# Nanobody variants against a Bacillota heme-degrading domain-containing protein

The target was a heme-degrading domain-containing protein from Bacillota.

Target sequence: MDKTKLLEQEQTLQFEAFTHATGLDIALRIIAKVKERAKKTVGIRIVHNDLLILHYLMDGRGESPWLNRKEKTVMDSGHSSLHTFLYAEEVPEFKAWESNPEYAVCGGGFPIIENGEVTGVICVSGLDHLEDHNLIVESIGEVLLQTA

Starting nanobody, numbered sequentially along the chain: QVQLQESGGGLVQAGGSLRLSCTTSGFDLSTIIMSWFRQAPGEEREFVGAIFWFSGYTYYADSVKGRFTISRDNAKNTFYLQMNSLKTEDTAVYYCAALGTSVTSSGNLLRVLYWGQGTQVTVSS

Structure prediction before any mutation:
Amino acid sequence: MDKTKLLEQEQTLQFEAFTHATGLDIALRIIAKVKERAKKTVGIRIVHNDLLILHYLMDGRGESPWLNRKEKTVMDSGHSSLHTFLYAEEVPEFKAWESNPEYAVCGGGFPIIENGEVTGVICVSGLDHLEDHNLIVESIGEVLLQTA
Amino acid sequence: QVQLQESGGGLVQAGGSLRLSCTTSGFDLSTIIMSWFRQAPGEEREFVGAIFWFSGYTYYADSVKGRFTISRDNAKNTFYLQMNSLKTEDTAVYYCAALGTSVTSSGNLLRVLYWGQGTQVTVSS
Repeated sequence: MDKTKLLEQEQTLQFEAFTHATGLDIALRIIAKVKERAKKTVGIRIVHNDLLILHYLMDGRGESPWLNRKEKTVMDSGHSSLHTFLYAEEVPEFKAWESNPEYAVCGGGFPIIENGEVTGVICVSGLDHLEDHNLIVESIGEVLLQTA
Repeated sequence: QVQLQESGGGLVQAGGSLRLSCTTSGFDLSTIIMSWFRQAPGEEREFVGAIFWFSGYTYYADSVKGRFTISRDNAKNTFYLQMNSLKTEDTAVYYCAALGTSVTSSGNLLRVLYWGQGTQVTVSS
């Protein structure tokens, strides 16, 4: 993934208004994609305005710290957790997070952005970290295309 | 300046096939989705399908899923809409569109940055 292309995702994949129904729609699209593509399952976590609006574990998933770690990484960086992975050699703070168990310097967290402001996060954990990232951004893109 | 030009429209019998092309010039790096829309007389423009530039993922409206396929040729700066099993309901002007973030102050939302001029597709019974 090109670093410049990743920033373009954040600039483009934004919402005019994010609702709890929007969050559910995104989660259902993620679940559908996982069922079509993978032999594994995922957990999904969505936080909006400091409220946990969805925490869903597909069959076979147990509790894991990765969803919370991805949430913290996105909220503390203001960027996707994949961004912190790609920029870790350039940003000392992200590099330090690689050894900190509170953070996840890998894909699978994406900011909820409303009119340029980060208001929450969508997290996925369970597949390869690039696949976790793509599940989120593809599902956001589908929702936005329906209202375009 | 980015320009989009559609081609390949025409008259085709129901059940037939047609391939539309959209050639781009001056591609804008802020574009992340390329899409096809269509507009029948007296109706609003409707979404047909898209290709996500960053992953190659394709997504389609329910009315065309399984019949239409989007592909791209980066070497030619062209993307395609292959339309199979055409129905009279598919009659419309077809537009290609580049979606991304506008440089205007209307917000950082996904929107059509550039429209093509349209190509007519007519499906006769």

All structures and binding outcomes were computational predictions, and none was measured.

## 1. F to Y at position 52

Replacing F with Y at CDR2 position 52 gave a variant predicted to bind far worse. F52 had rested against target E138, G141 and L145, whereas the variant could not be placed reliably. The helix surface around G141 probably left little room for an added hydroxyl, and F52 was retained.

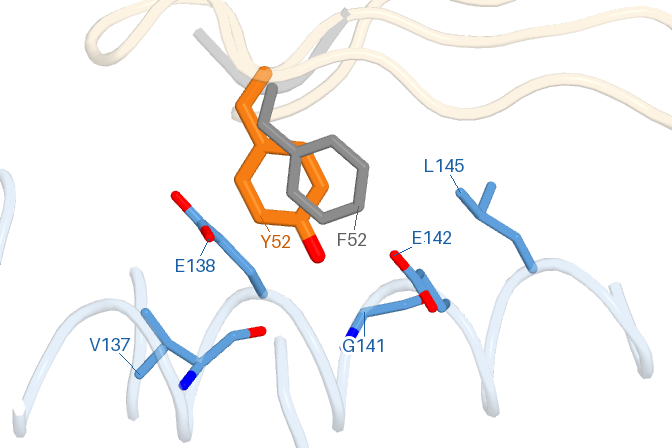
F to Y at position 52, overlaid on the parent pose, with the old side chain gray, the new one orange and target residues including E138, G141 and L145 blue. In every panel, a dashed line is a polar contact in that particular model; some don't hold up in repeat predictions, and the text doesn't count them.

## 2. F to E at position 52

With F to E at position 52, the nanobody was again predicted to bind far worse. No dependable pose emerged. Glutamate presumably removed the nonpolar cover over target G141 and L145 while bringing negative charge near E138. The parent sequence stood.

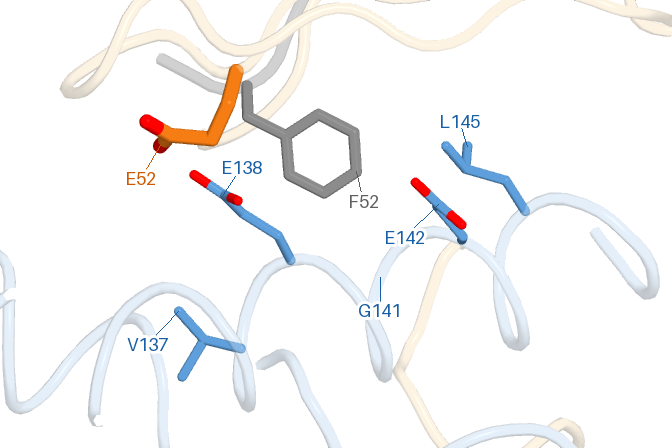
F to E at position 52, overlaid on the parent pose beside target E138, G141 and L145.

## 3. S to N at position 30

S to N at position 30, in CDR1, left predicted binding about the same. Serine had only grazed target E8 and T12, while asparagine packed against E8. Binder L109 lost its contact with target Q14, and binder L110 its backbone hydrogen bond to target T12, possibly offsetting that gain. The replacement was not kept.

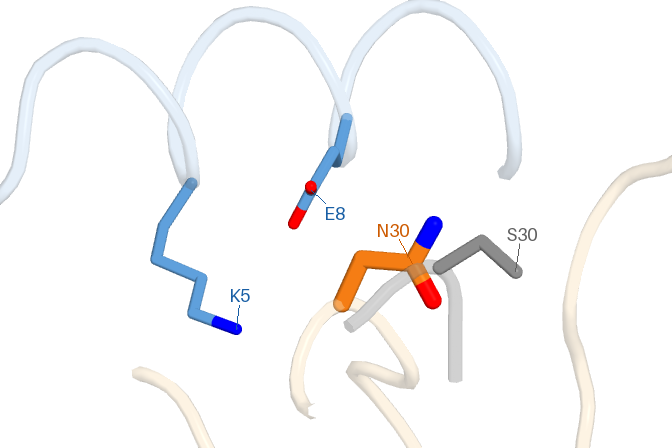
S to N at position 30, with target K5 and E8.

## 4. F to H at position 54

The variant carrying F to H at CDR2 position 54 was predicted to bind far worse and was dropped. F54 had lain against target Q9 and V137, but histidine yielded no trustworthy complex. Its smaller, more polar ring may have covered this partly nonpolar patch poorly.

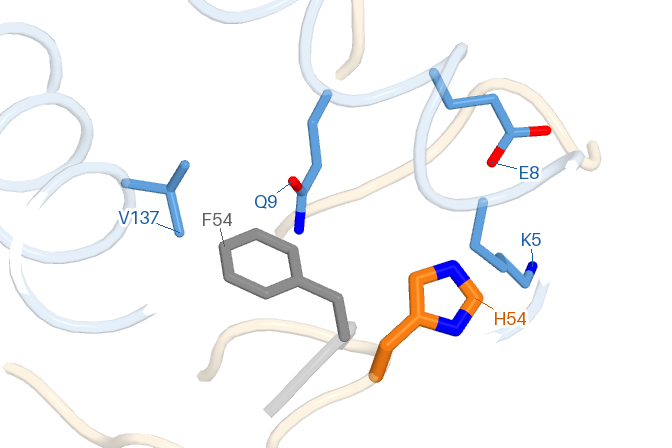
F to H at position 54, overlaid on the parent pose near target Q9 and V137.

## 5. F to I at position 52

Predicted binding was far worse after F to I at position 52, so phenylalanine stayed. The variant's pose was uncertain. Hydrophobicity alone appeared insufficient, perhaps because a branched side chain could not lie across target E138, G141 and L145 as a flat ring did.

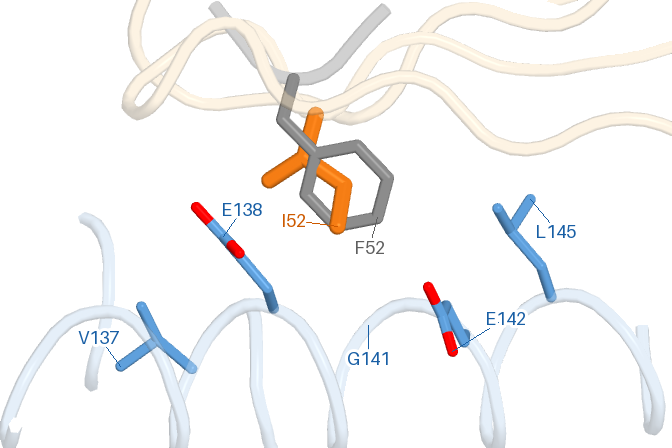
F to I at position 52, with target E138, G141 and L145.

## 6. L to K at position 110

With L to K at position 110, in CDR3, the nanobody was predicted to bind better. Leucine had touched target T12 and L144 and shared a backbone hydrogen bond with T12, whereas lysine made no persistent contact. Elsewhere, binder I32 reached target Q9, binder L99 met target T12, and binder R111 hydrogen-bonded to the backbone of target Q14. The benefit therefore seemed indirect, with a solvent-favoring lysine perhaps letting the loop settle differently. This variant became the parent sequence.

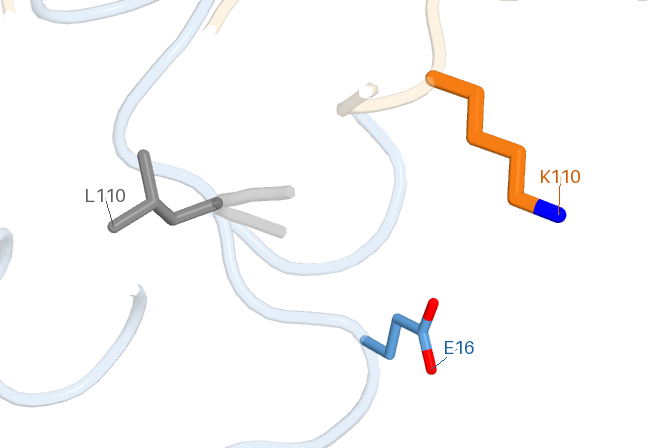
L to K at position 110 near target E16, with the previous binder overlaid on the new pose.

## 7. I to V at position 32

I to V at CDR1 position 32 produced a variant predicted to bind worse than the new parent sequence. Isoleucine had contacted target E8, Q9, T12 and L13. Valine, shorter by one carbon, held none of these steadily, and a new contact between binder F52 and target E142 apparently did not compensate. I32 was retained.

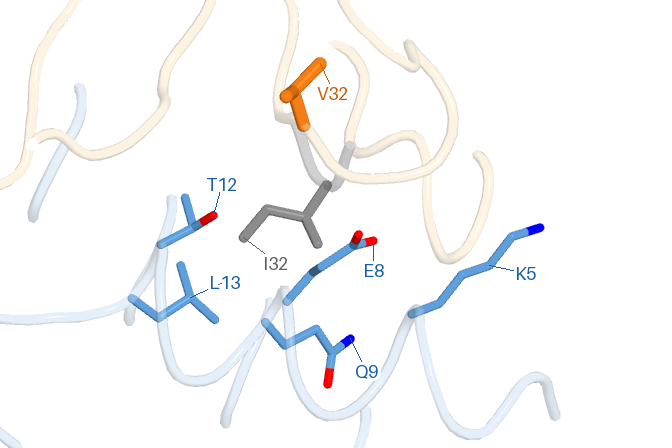
I to V at position 32, with target E8, Q9, T12 and L13.

## 8. Y to W at position 57

After Y to W at position 57, in CDR2, the nanobody was predicted to bind far worse. Tyrosine had sat against target K33, R37, E138 and E142, hydrogen-bonding to E142. Tryptophan instead met target K5, V137 and E138 in a shifted pose. Binder I33 gained target T12 and binder S35 and F37 gained target L145, but binder I32 lost target Q9, T12 and L13. The bulkier ring, lacking a hydroxyl, probably fitted the charged site poorly, and Y57 stayed.

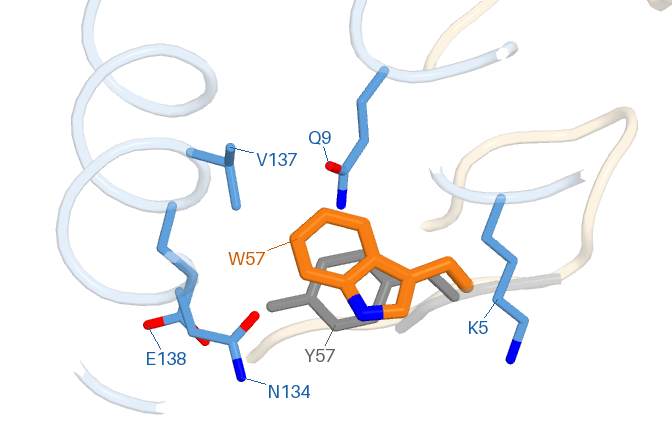
Y to W at position 57 near target K5, V137 and E138, with the previous binder overlaid on the new pose.

## 9. R to K at position 111

R to K at CDR3 position 111 worsened predicted binding and was set aside. Both side chains touched target L144, but lysine hydrogen-bonded to target T147 in place of the Q14 backbone. Since the charge was preserved, arginine's reach and hydrogen-bonding geometry likely mattered.

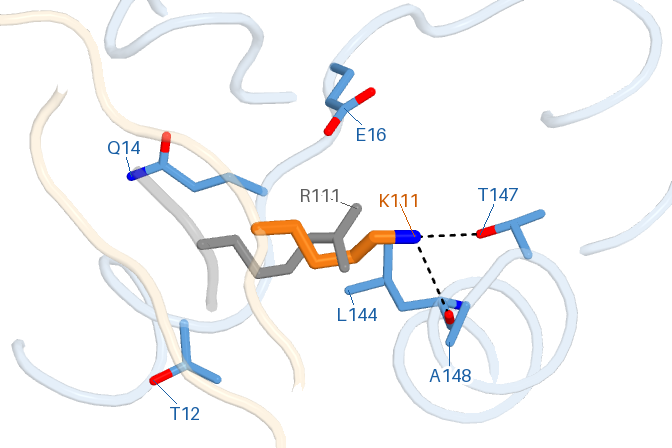
R to K at position 111, with target Q14, L144 and T147.

## 10. T to R at position 101

The variant with T to R at CDR3 position 101 was predicted to bind about as well as the parent sequence. Threonine had contacted target Q11 and T12. Arginine formed a salt bridge with target E8 and a hydrogen bond to Q11, but left T12. The cost of desolvating and ordering a long side chain may have cancelled these gains, and T101 remained.

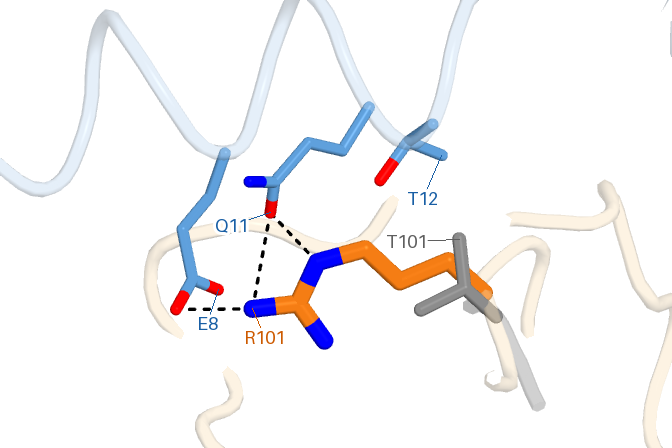
T to R at position 101, with target E8, Q11 and T12.

## 11. L to F at position 113

Changing L to F at CDR3 position 113 gave a nanobody predicted to bind better. Leucine had only brushed target A148, whereas phenylalanine packed against both L145 and A148, plausibly extending the nonpolar interface. Binder F37 also reached target A148 and binder T31 met target E8, although binder I32 lost target Q9, T12 and L13. The replacement joined K110 in the parent sequence.

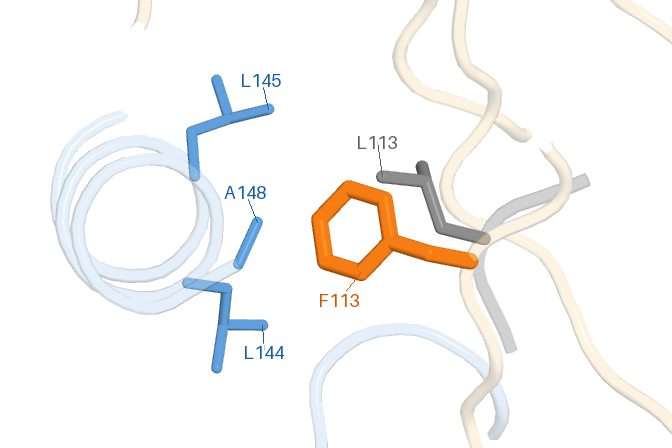
L to F at position 113, with target L144, L145 and A148.

## 12. F to H at position 52

On this background, the variant with F to H at position 52 was predicted to bind far worse. Phenylalanine had covered target E138, G141, E142 and L145, while histidine gave no reliable arrangement. A flat ring was apparently inadequate when smaller and more polar, and F52 was kept.

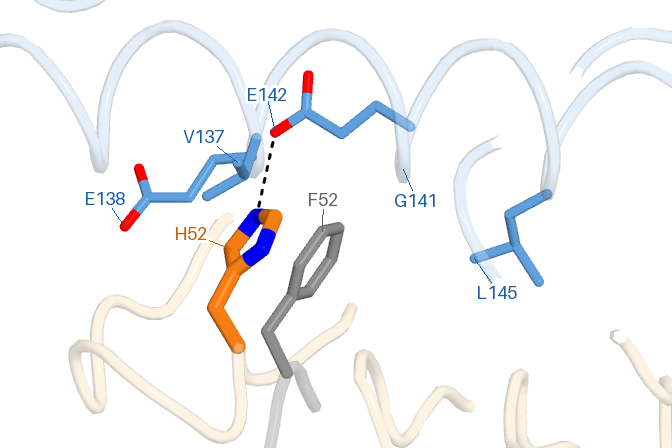
F to H at position 52, with target E138, G141, E142 and L145.

## 13. F to T at position 54

T in place of F at position 54 made predicted binding far worse and was discarded. F54 had leaned on target V137, and the variant could not be positioned with confidence. As with histidine here, the result suggested a need for a large, mostly nonpolar side chain.

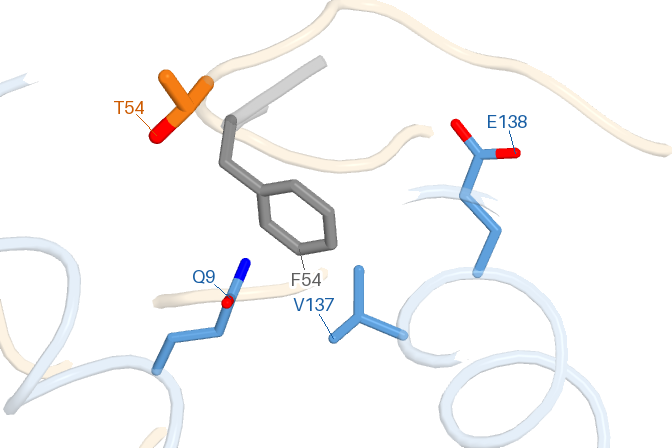
F to T at position 54, overlaid on the parent pose near target Q9, V137 and E138.

## 14. F to Y at position 52

F to Y at position 52, now alongside K110 and F113, again gave a variant predicted to bind far worse. No credible pose replaced the packing of F52 against target E138, G141, E142 and L145. The CDR3 replacements seemingly had not made the hydroxyl tolerable, and the parent sequence was unchanged.

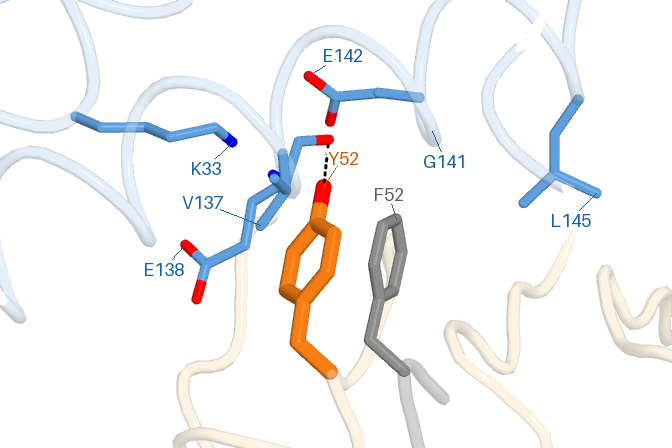
F to Y at position 52, with target K33, E138, G141, E142 and L145.

## 15. W to G at position 53

The nanobody with W to G at CDR2 position 53 was predicted to bind better and became the parent sequence. Neither residue engaged the target consistently, and binder Y57 lost its packing against target K33 and R37, so the contacts did not explain the gain. Glycine may have eased the backbone between binder F52 and F54.

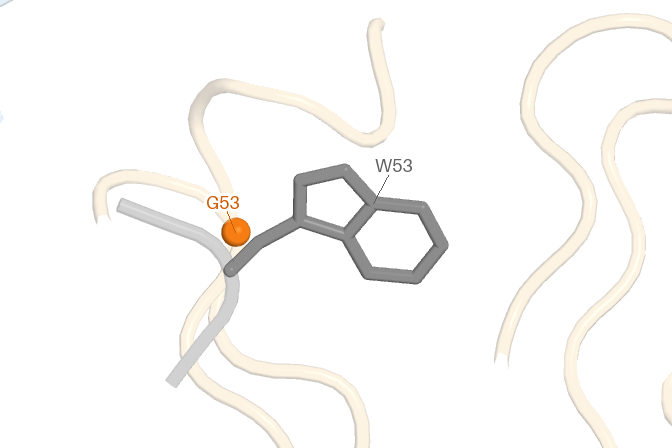
W to G at position 53, with no target residue near enough to be drawn.

## 16. F to W at position 54

With F to W at position 54, the variant was predicted to bind better, and the replacement was kept. In the parent sequence F54 had contacted only target Q9. Tryptophan spread across target K5, Q9, T12 and L13, although binder T31 lost its contact with K5. The larger ring probably covered more of the N-terminal helix, consistent with the poor results for smaller side chains.

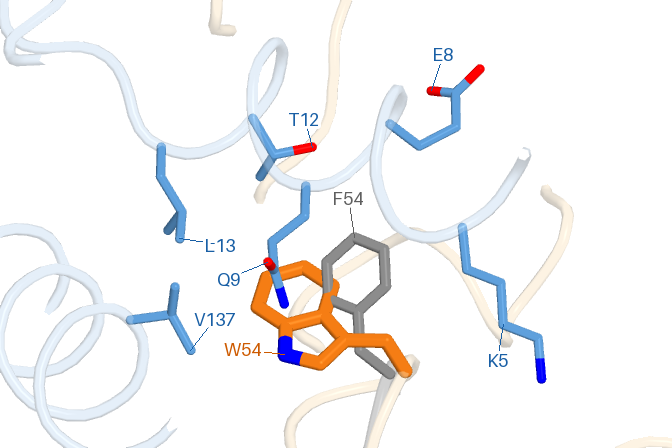
F to W at position 54, with target K5, Q9, T12 and L13.

## Final design and target preferences

The best design combined L to K at position 110, L to F at position 113, W to G at position 53 and F to W at position 54. It was predicted to bind far better than the start, and its interface was modelled with confidence.

Final sequence: QVQLQESGGGLVQAGGSLRLSCTTSGFDLSTIIMSWFRQAPGEEREFVGAIFGWSGYTYYADSVKGRFTISRDNAKNTFYLQMNSLKTEDTAVYYCAALGTSVTSSGNLKRVFYWGQGTQVTVSS

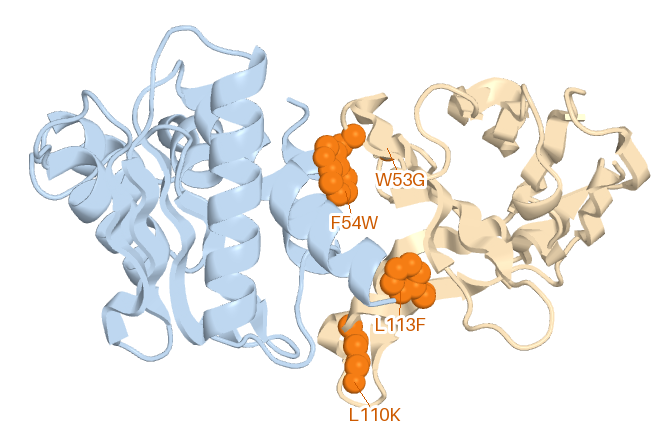
The final complex, with the target pale blue, the binder pale orange and side chains differing from the start as orange spheres.

The predictions favored aromatic packing against the target's terminal helices. Binder F52 lay over target E138, G141 and L145, and binder I33, F47, A50 and F113 also gathered around L145. On the N-terminal helix, position 54 did best with a large tryptophan ring. Among the polar contacts, the predictions favored tyrosine at 57, hydrogen-bonded to target K33 and E142, and arginine at 111, which in the final model touched target Q14 and L144 and formed a salt bridge with E16. Lysine at 110 and glycine at 53 were preferred without steady contacts of their own.

The predictions disfavored every replacement tried for F52, smaller polar residues at 54, tryptophan at 57 and lysine at 111. Valine at 32 was also unfavorable when tested, although I32 was not among the final contacts. New contacts from asparagine at 30 or arginine at 101 brought no predicted advantage.